The target is a bacterial DUF2007 domain-containing protein.

Target sequence: MAFSLFRVKYVPVYTAFDVNRAWIVQEKLLCNGIKASIEVESCTQADLCASKASYSVCVPGNKANKAKELLDK

Starting nanobody, numbered sequentially along the chain: EVQLVESGGGLVQAGGSLRLSCAASGFTLEGAATYWYRQAPGKEREWVAAIEPGLPGRYADSVKGRFTISRDNSKNTVYLQMNSLKPEDTAVYYCNVNEIDDDGYVDDYWGQGTQVTVSS

Computed backbone of the complex, before any changes:
């Protein structure tokens, strides 16, 4: 039986236009015990944007400083 | 009522395979990120695999090449195919689901866990 214990605000700590860079960051955070998700923001006019999606790695707000410290190397 | 139910765990010999399922009810998995974590006795819970909406699966180094995460939207279920199992894979496996809204708030759901035991 599942429980939703919390609604927490996730904040972006890293944004890239290359999904592979976002994945490397996400994996680093996950492997260091910081929950991390990727939010994809696509251009609404794909014809004009040349497939420029942005990829934000988001973490719980209370872990943002720790996450940024891990990434600041 | 939101529910995540893990299943598919059990006892298997080393080199064997298991497929874990995480079935959701009360919400839709298609737009949500799903994670598998595992926890062995006396150890900290560790991330195993993730599948994000519209992106391929990602894996911890210890399981890469042996485990595959997938989603079946018609059954509202995420799977973890575990191949070439090792005794080190013995743990309780947990399904965790996140959905981020436009304001950045996340609904965070956990299943009860399913035991995987790999004998040598």
């Amino acid at each position: 039986m599942a429980f939703s214990l919390f609604r927490v605000k996730y904040v972006p700590v890293y944004t890239a236009f290359d999904v592979n860079r976002a994945w490397i960051v996400q994996e680093k955070l996950l492997c260091n015990g910081i929950k991390a998700s990727i939010e994809v923001e696509s251009c609404t006019q794909a014809d004009l944007c040349a497939s420029k999606a942005s990829y934000s790695v988001c973490v719980p707000g209370n872990k943002a400083n720790k996450a940024k410290e891990l990434l600041d190397k | 009522e939101v529910q995540l139910v893990e299943s598919g765990g059990g006892l298997v010999q080393a080199g064997g395979s298991l497929r874990l399922s995480c079935a959701a009810s009360g919400f839709t998995l298609e737009g949500a990120a799903t994670y598998w974590y595992r926890q062995a006795p006396g150890k900290e819970r560790e991330w195993v695999a993730a599948i994000e909406p519209g992106l391929p699966g990602r894996y911890a180094d210890s399981v890469k090449g042996r485990f595959t995460i997938s989603r079946d939207n018609s059954k509202n279920t995420v799977y973890l195919q575990m191949n070439s199992l090792k005794p080190e894979d013995t743990a309780v496996y947990y399904c965790n689901v996140n959905e981020i809204d436009d304001d950045g708030y996340v609904d965070d759901y956990w299943g009860q866990g399913t035991q995987v035991t790999v004998s040598s």

All structures and binding effects here are computed predictions, not measurements.

## Step 1: Position 98

What does leucine in place of the binder's Asn98 do?

Prediction: It is expected to help, and the variant becomes the current lead. In CDR3, asparagine hydrogen-bonds to the target's Lys35. Leucine instead nestles against both Lys35 and Tyr10, suggesting that the lysine's hydrocarbon stem and the aromatic ring suit a nonpolar neighbor.

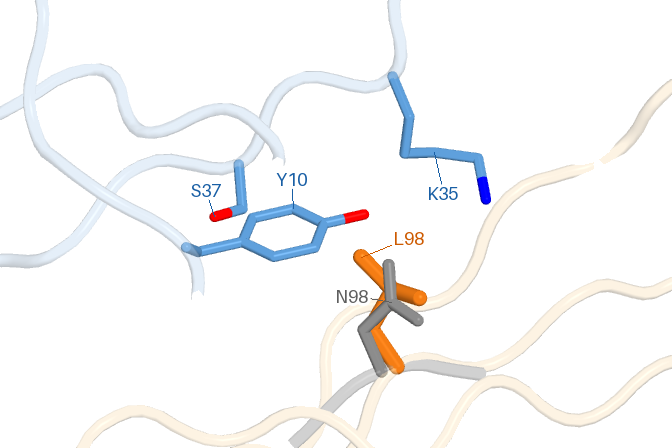
Leucine in place of Asn98 near the target's Tyr10, Lys35 and Ser37, with the old side chain gray, the new one orange and target residues blue. In every panel, a dashed line is a polar contact in that particular model; a bond that most other predictions lack is treated as absent in the text.

## Step 2: Position 58

How does asparagine in place of Arg58, in CDR2, fare?

Prediction: It comes out far ahead and takes over as the current lead. Arginine rests on the target's Trp23 and forms a salt bridge with Glu27. Asparagine keeps the Trp23 contact and hydrogen-bonds to that residue's backbone and to Gln26. These short-range bonds seem to outweigh the lost charge pair.

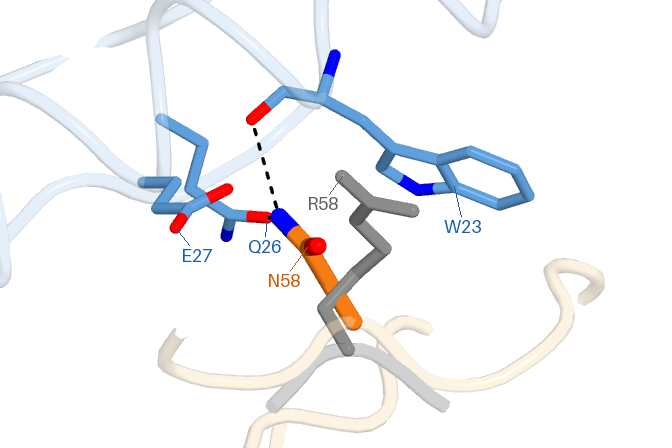
Asparagine in place of Arg58, with the target's Trp23, Gln26 and Glu27.

## Step 3: An acid at 58

What about glutamate in place of the binder's Asn58?

Prediction: This is expected to hurt badly, so asparagine stays. Glutamate still touches the target's Trp23, but loses both hydrogen bonds and brings a negative charge near Glu27, where repulsion is likely. The binder's Leu55 also loses contact with the target's Val40.

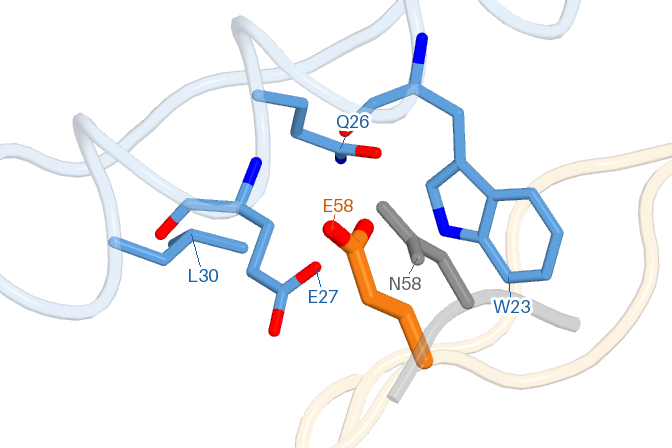
Glutamate in place of Asn58, with the target's Trp23, Gln26, Glu27 and Leu30.

## Step 4: A ring at 58

Does tyrosine in place of Asn58 suit the site?

Prediction: It falls behind the current lead and is dropped. Tyrosine lies against the target's Trp23 and Glu27 and hydrogen-bonds to the latter, which apparently cannot make up for asparagine's two bonds.

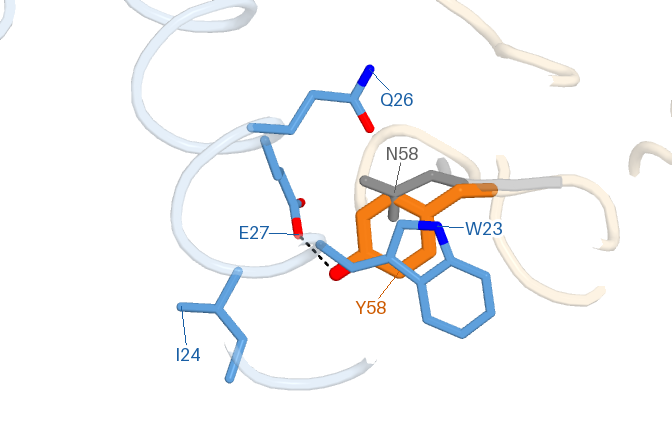
Tyrosine in place of Asn58, with the target's Trp23, Ile24, Gln26 and Glu27.

## Step 5: Positions 58 and 106

What if tyrosine in place of Asn58 comes with methionine in place of Val106, in CDR3?

Prediction: The pair lands far behind, and neither is kept. Tyrosine makes the same contacts as before. Methionine preserves valine's backbone hydrogen bond to the target's Val8 and its contact with Tyr10, but the binder's Leu98 comes away from the target's Lys35. Since tyrosine alone costs less, methionine probably adds a penalty.

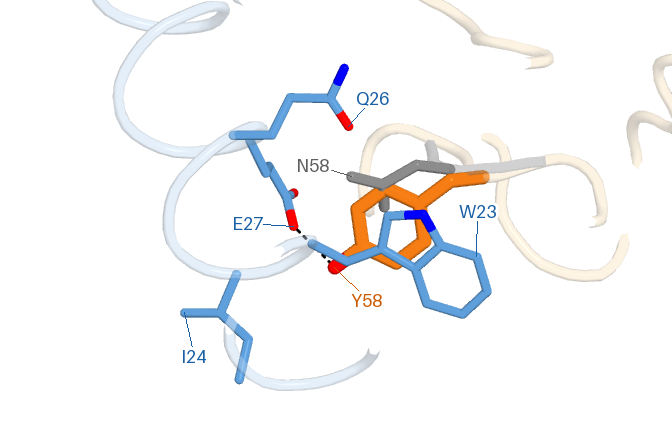
Tyrosine in place of Asn58 in the double variant, with the target's Trp23, Ile24, Gln26 and Glu27.

## Step 6: Position 96

What follows from aspartate in place of Asn96, in CDR3?

Prediction: The two come out about level, and asparagine remains. Its hydrogen bond to the target's Lys35 turns into a salt bridge. The charge may add little because the binder's Asp108 already pairs with that lysine.

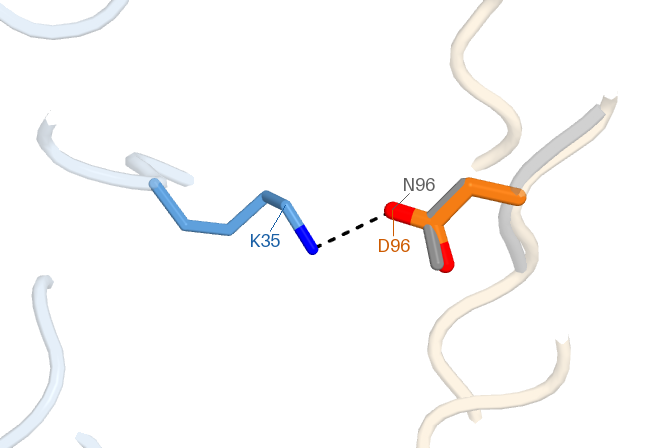
Aspartate in place of Asn96, with the target's Lys35.

## Step 7: Positions 104 and 108

How does CDR3 take threonine in place of Gly104 together with valine in place of Asp108?

Prediction: The pair is expected to hurt greatly and is discarded. In the current lead, glycine makes a backbone hydrogen bond with the target's Tyr10, and aspartate pairs with Lys35. Threonine could strain the backbone, and valine cannot form a salt bridge. However, the variant's placement on the target is too uncertain to read new contacts, and neither substitution can be singled out.

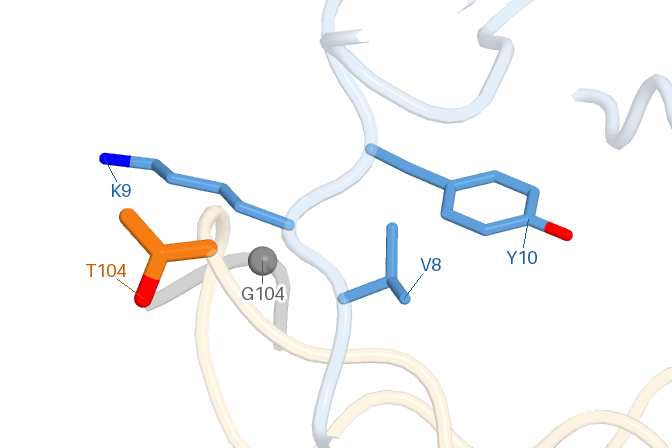
Threonine in place of Gly104, laid onto the earlier design's pose, with the target's Val8, Lys9 and Tyr10.

## Step 8: Position 106

What does leucine in place of the binder's Val106 bring?

Prediction: It comes out behind, so valine stays. The backbone bond to the target's Val8 and the contact with Tyr10 survive, but the binder's Leu98 again parts from the target's Lys35. As with methionine, a longer side chain may disturb the neighboring packing.

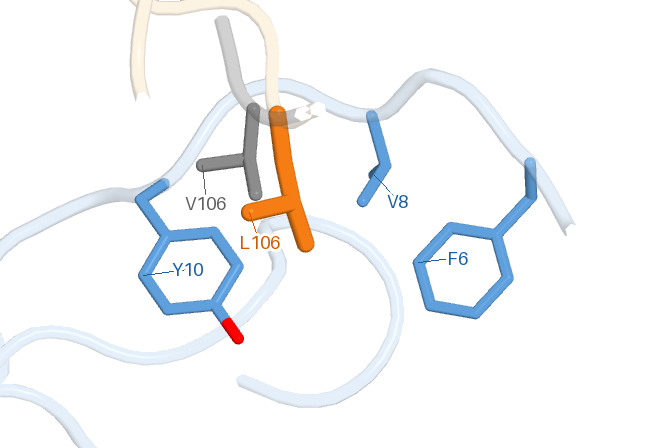
Leucine in place of Val106, with the target's Phe6, Val8 and Tyr10.

## Step 9: Position 35

What happens with glycine in place of Tyr35, in CDR1?

Prediction: The substitution is expected to hurt and is set aside. Tyrosine sits against the target's Leu30 and Lys35 and hydrogen-bonds to the backbone of Ala36, whereas glycine only grazes Phe17. The binder shifts and its Leu98 leaves the target's Lys35, suggesting that the ring helps anchor the pose.

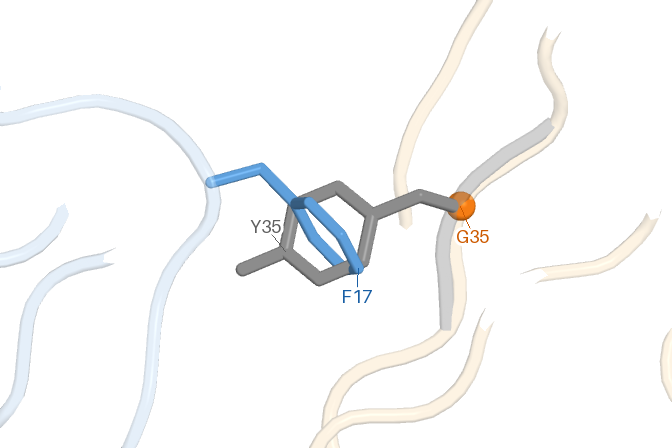
Glycine in place of Tyr35 near the target's Phe17, with the old binder laid onto the new pose.

## Step 10: Positions 33 and 100

How do serine in place of Ala33, in CDR1, and phenylalanine in place of Ile100, in CDR3, fare together?

Prediction: They come out ahead, and both enter the current lead. Alanine has no consistent target contact, while serine just brushes the target's Ser37. Isoleucine by now only skims Ser37 and Glu39, whereas phenylalanine settles against Tyr10 and Ser37. The binder's Val106 also gains packing with the target's Val8. Aromatic packing is a plausible contributor, but neither substitution is tested alone.

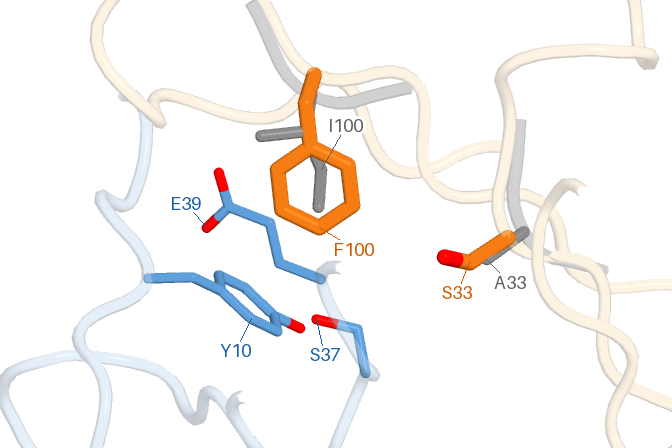
Phenylalanine in place of Ile100 and serine in place of Ala33, with the target's Tyr10, Ser37 and Glu39.

## Step 11: A hydroxyl at 58

Can serine in place of Asn58 fill the same role?

Prediction: It trails by a wide margin, and asparagine is retained. Serine touches the target's Glu27 but loses the links to Trp23 and Gln26, perhaps because it is too short. The variant trails even though the binder's Tyr59 gains a backbone hydrogen bond to Glu27 and its Asp61 no longer sits near that like charge.

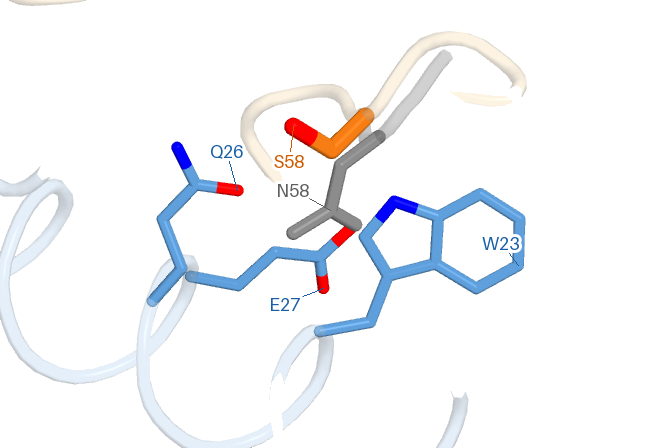
Serine in place of Asn58, with the target's Trp23, Gln26 and Glu27.

## Step 12: Position 107

What is the effect of glutamine in place of Asp107, in CDR3?

Prediction: Little difference is expected, and the current lead stands. The salt bridge to the target's Arg7 disappears, and glutamine finds no lasting partner. That bridge may be dispensable because the binder's Asp101 also pairs with Arg7.

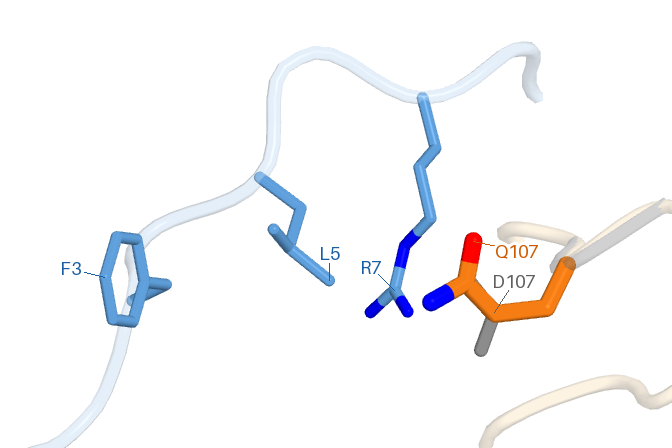
Glutamine in place of Asp107, with the target's Phe3, Leu5 and Arg7.

## Step 13: Position 57

How does CDR2 respond to phenylalanine in place of Gly57?

Prediction: It comes out far behind and is not adopted. Glycine lightly touches the target's Trp23, while phenylalanine makes no stable contact. The binder's Tyr35 loses its packing with the target's Leu30 and Lys35, and the binder's Tyr37 also leaves that lysine. The bulky substitution may reshape the loop and unsettle the wider interface.

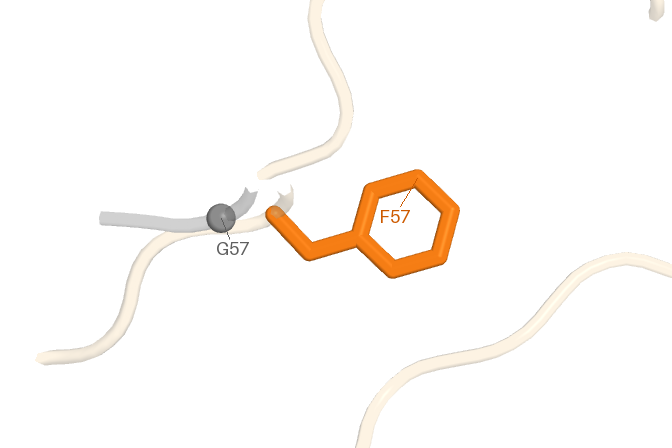
Phenylalanine in place of Gly57, with no target residue close enough to draw.

## Step 14: A branched chain at 35

Where does isoleucine in place of the binder's Tyr35 leave the design?

Prediction: It is expected to hurt, so tyrosine stays. Isoleucine still touches the target's Lys35 but gives up Leu30 and the bond to Ala36. The binder's Tyr37 and Val106 also lose packing with the target's Lys35 and Val8, respectively. Like glycine, isoleucine lacks the ring and hydroxyl that this site seems to need.

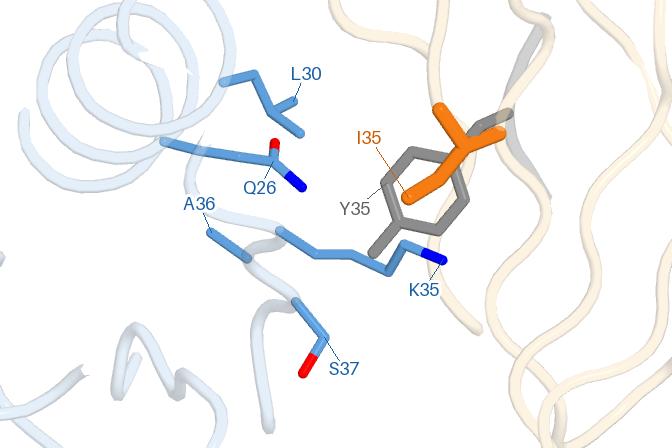
Isoleucine in place of Tyr35, with the target's Gln26, Leu30, Lys35, Ala36 and Ser37.

## Step 15: Position 52

What changes with glutamine in place of Glu52, in CDR2?

Prediction: The result is roughly a tie, and glutamate is kept. Both lie against the target's Ser37 and Ile38 and hydrogen-bond to the Ile38 backbone. Glutamine lacks the bond to Gln26, so neither that bond nor the charge looks essential.

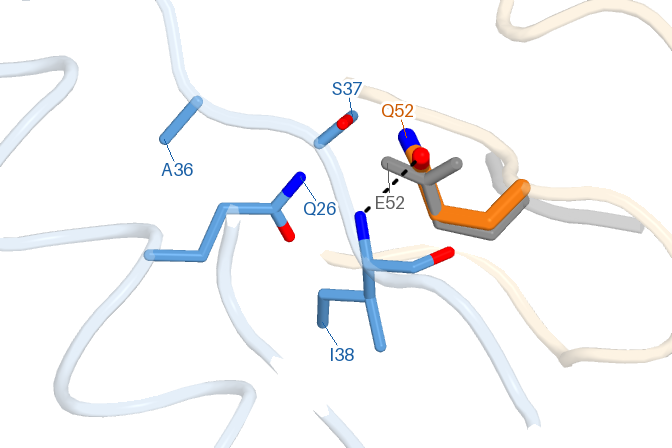
Glutamine in place of Glu52, with the target's Gln26, Ala36, Ser37 and Ile38.

## Step 16: A methyl at 57

What about alanine in place of the binder's Gly57?

Prediction: It comes out behind, leaving glycine in the current lead. Both only graze the target's Trp23, so contacts do not explain the difference. Taken with the phenylalanine result, this suggests a loop shape that glycine adopts most easily.

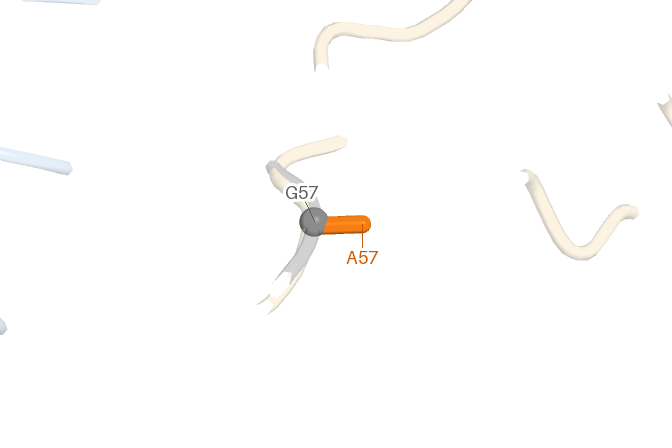
Alanine in place of Gly57, with no target residue close enough to draw.

## The final design

The best design overall is the one from step 10, carrying Ser33, Asn58, Leu98 and Phe100. It comes out far ahead of the start in the prediction, with a confidently modeled interface.

Final sequence: EVQLVESGGGLVQAGGSLRLSCAASGFTLEGASTYWYRQAPGKEREWVAAIEPGLPGNYADSVKGRFTISRDNSKNTVYLQMNSLKPEDTAVYYCNVLEFDDDGYVDDYWGQGTQVTVSS

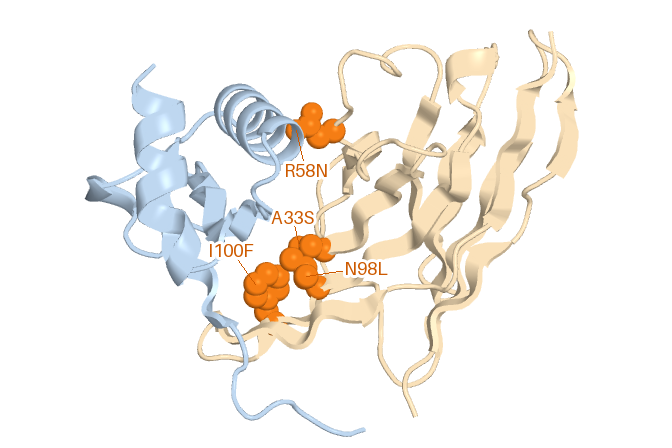
The final complex, with the target pale blue, the binder pale orange and side chains that differ from the start as orange spheres.

## What this target wants

Along the target's Trp23 and Gln26, the predictions favor asparagine at binder position 58, a compact amide that hydrogen-bonds to both. Around the target's Leu30, Lys35 and Ala36, they favor tyrosine at binder position 35. Against the target's Tyr10, they favor nonpolar side chains: Leu98, a compact Val106, and Phe100, though the last is tested only alongside Ser33.

The modeled interface also rests on backbone bonds from the binder's Gly104 and Val106 to the target's Tyr10 and Val8, and on packing by the binder's untested Trp47, Leu55 and Tyr105. Charge appears negotiable at binder positions 52, 96 and 107, taken one at a time.

The predictions argue against moving away from Asn58, especially to glutamate or serine, and against enlarging Gly57, lengthening Val106, removing the Tyr35 ring, or replacing Gly104 and Asp108 together with branched residues.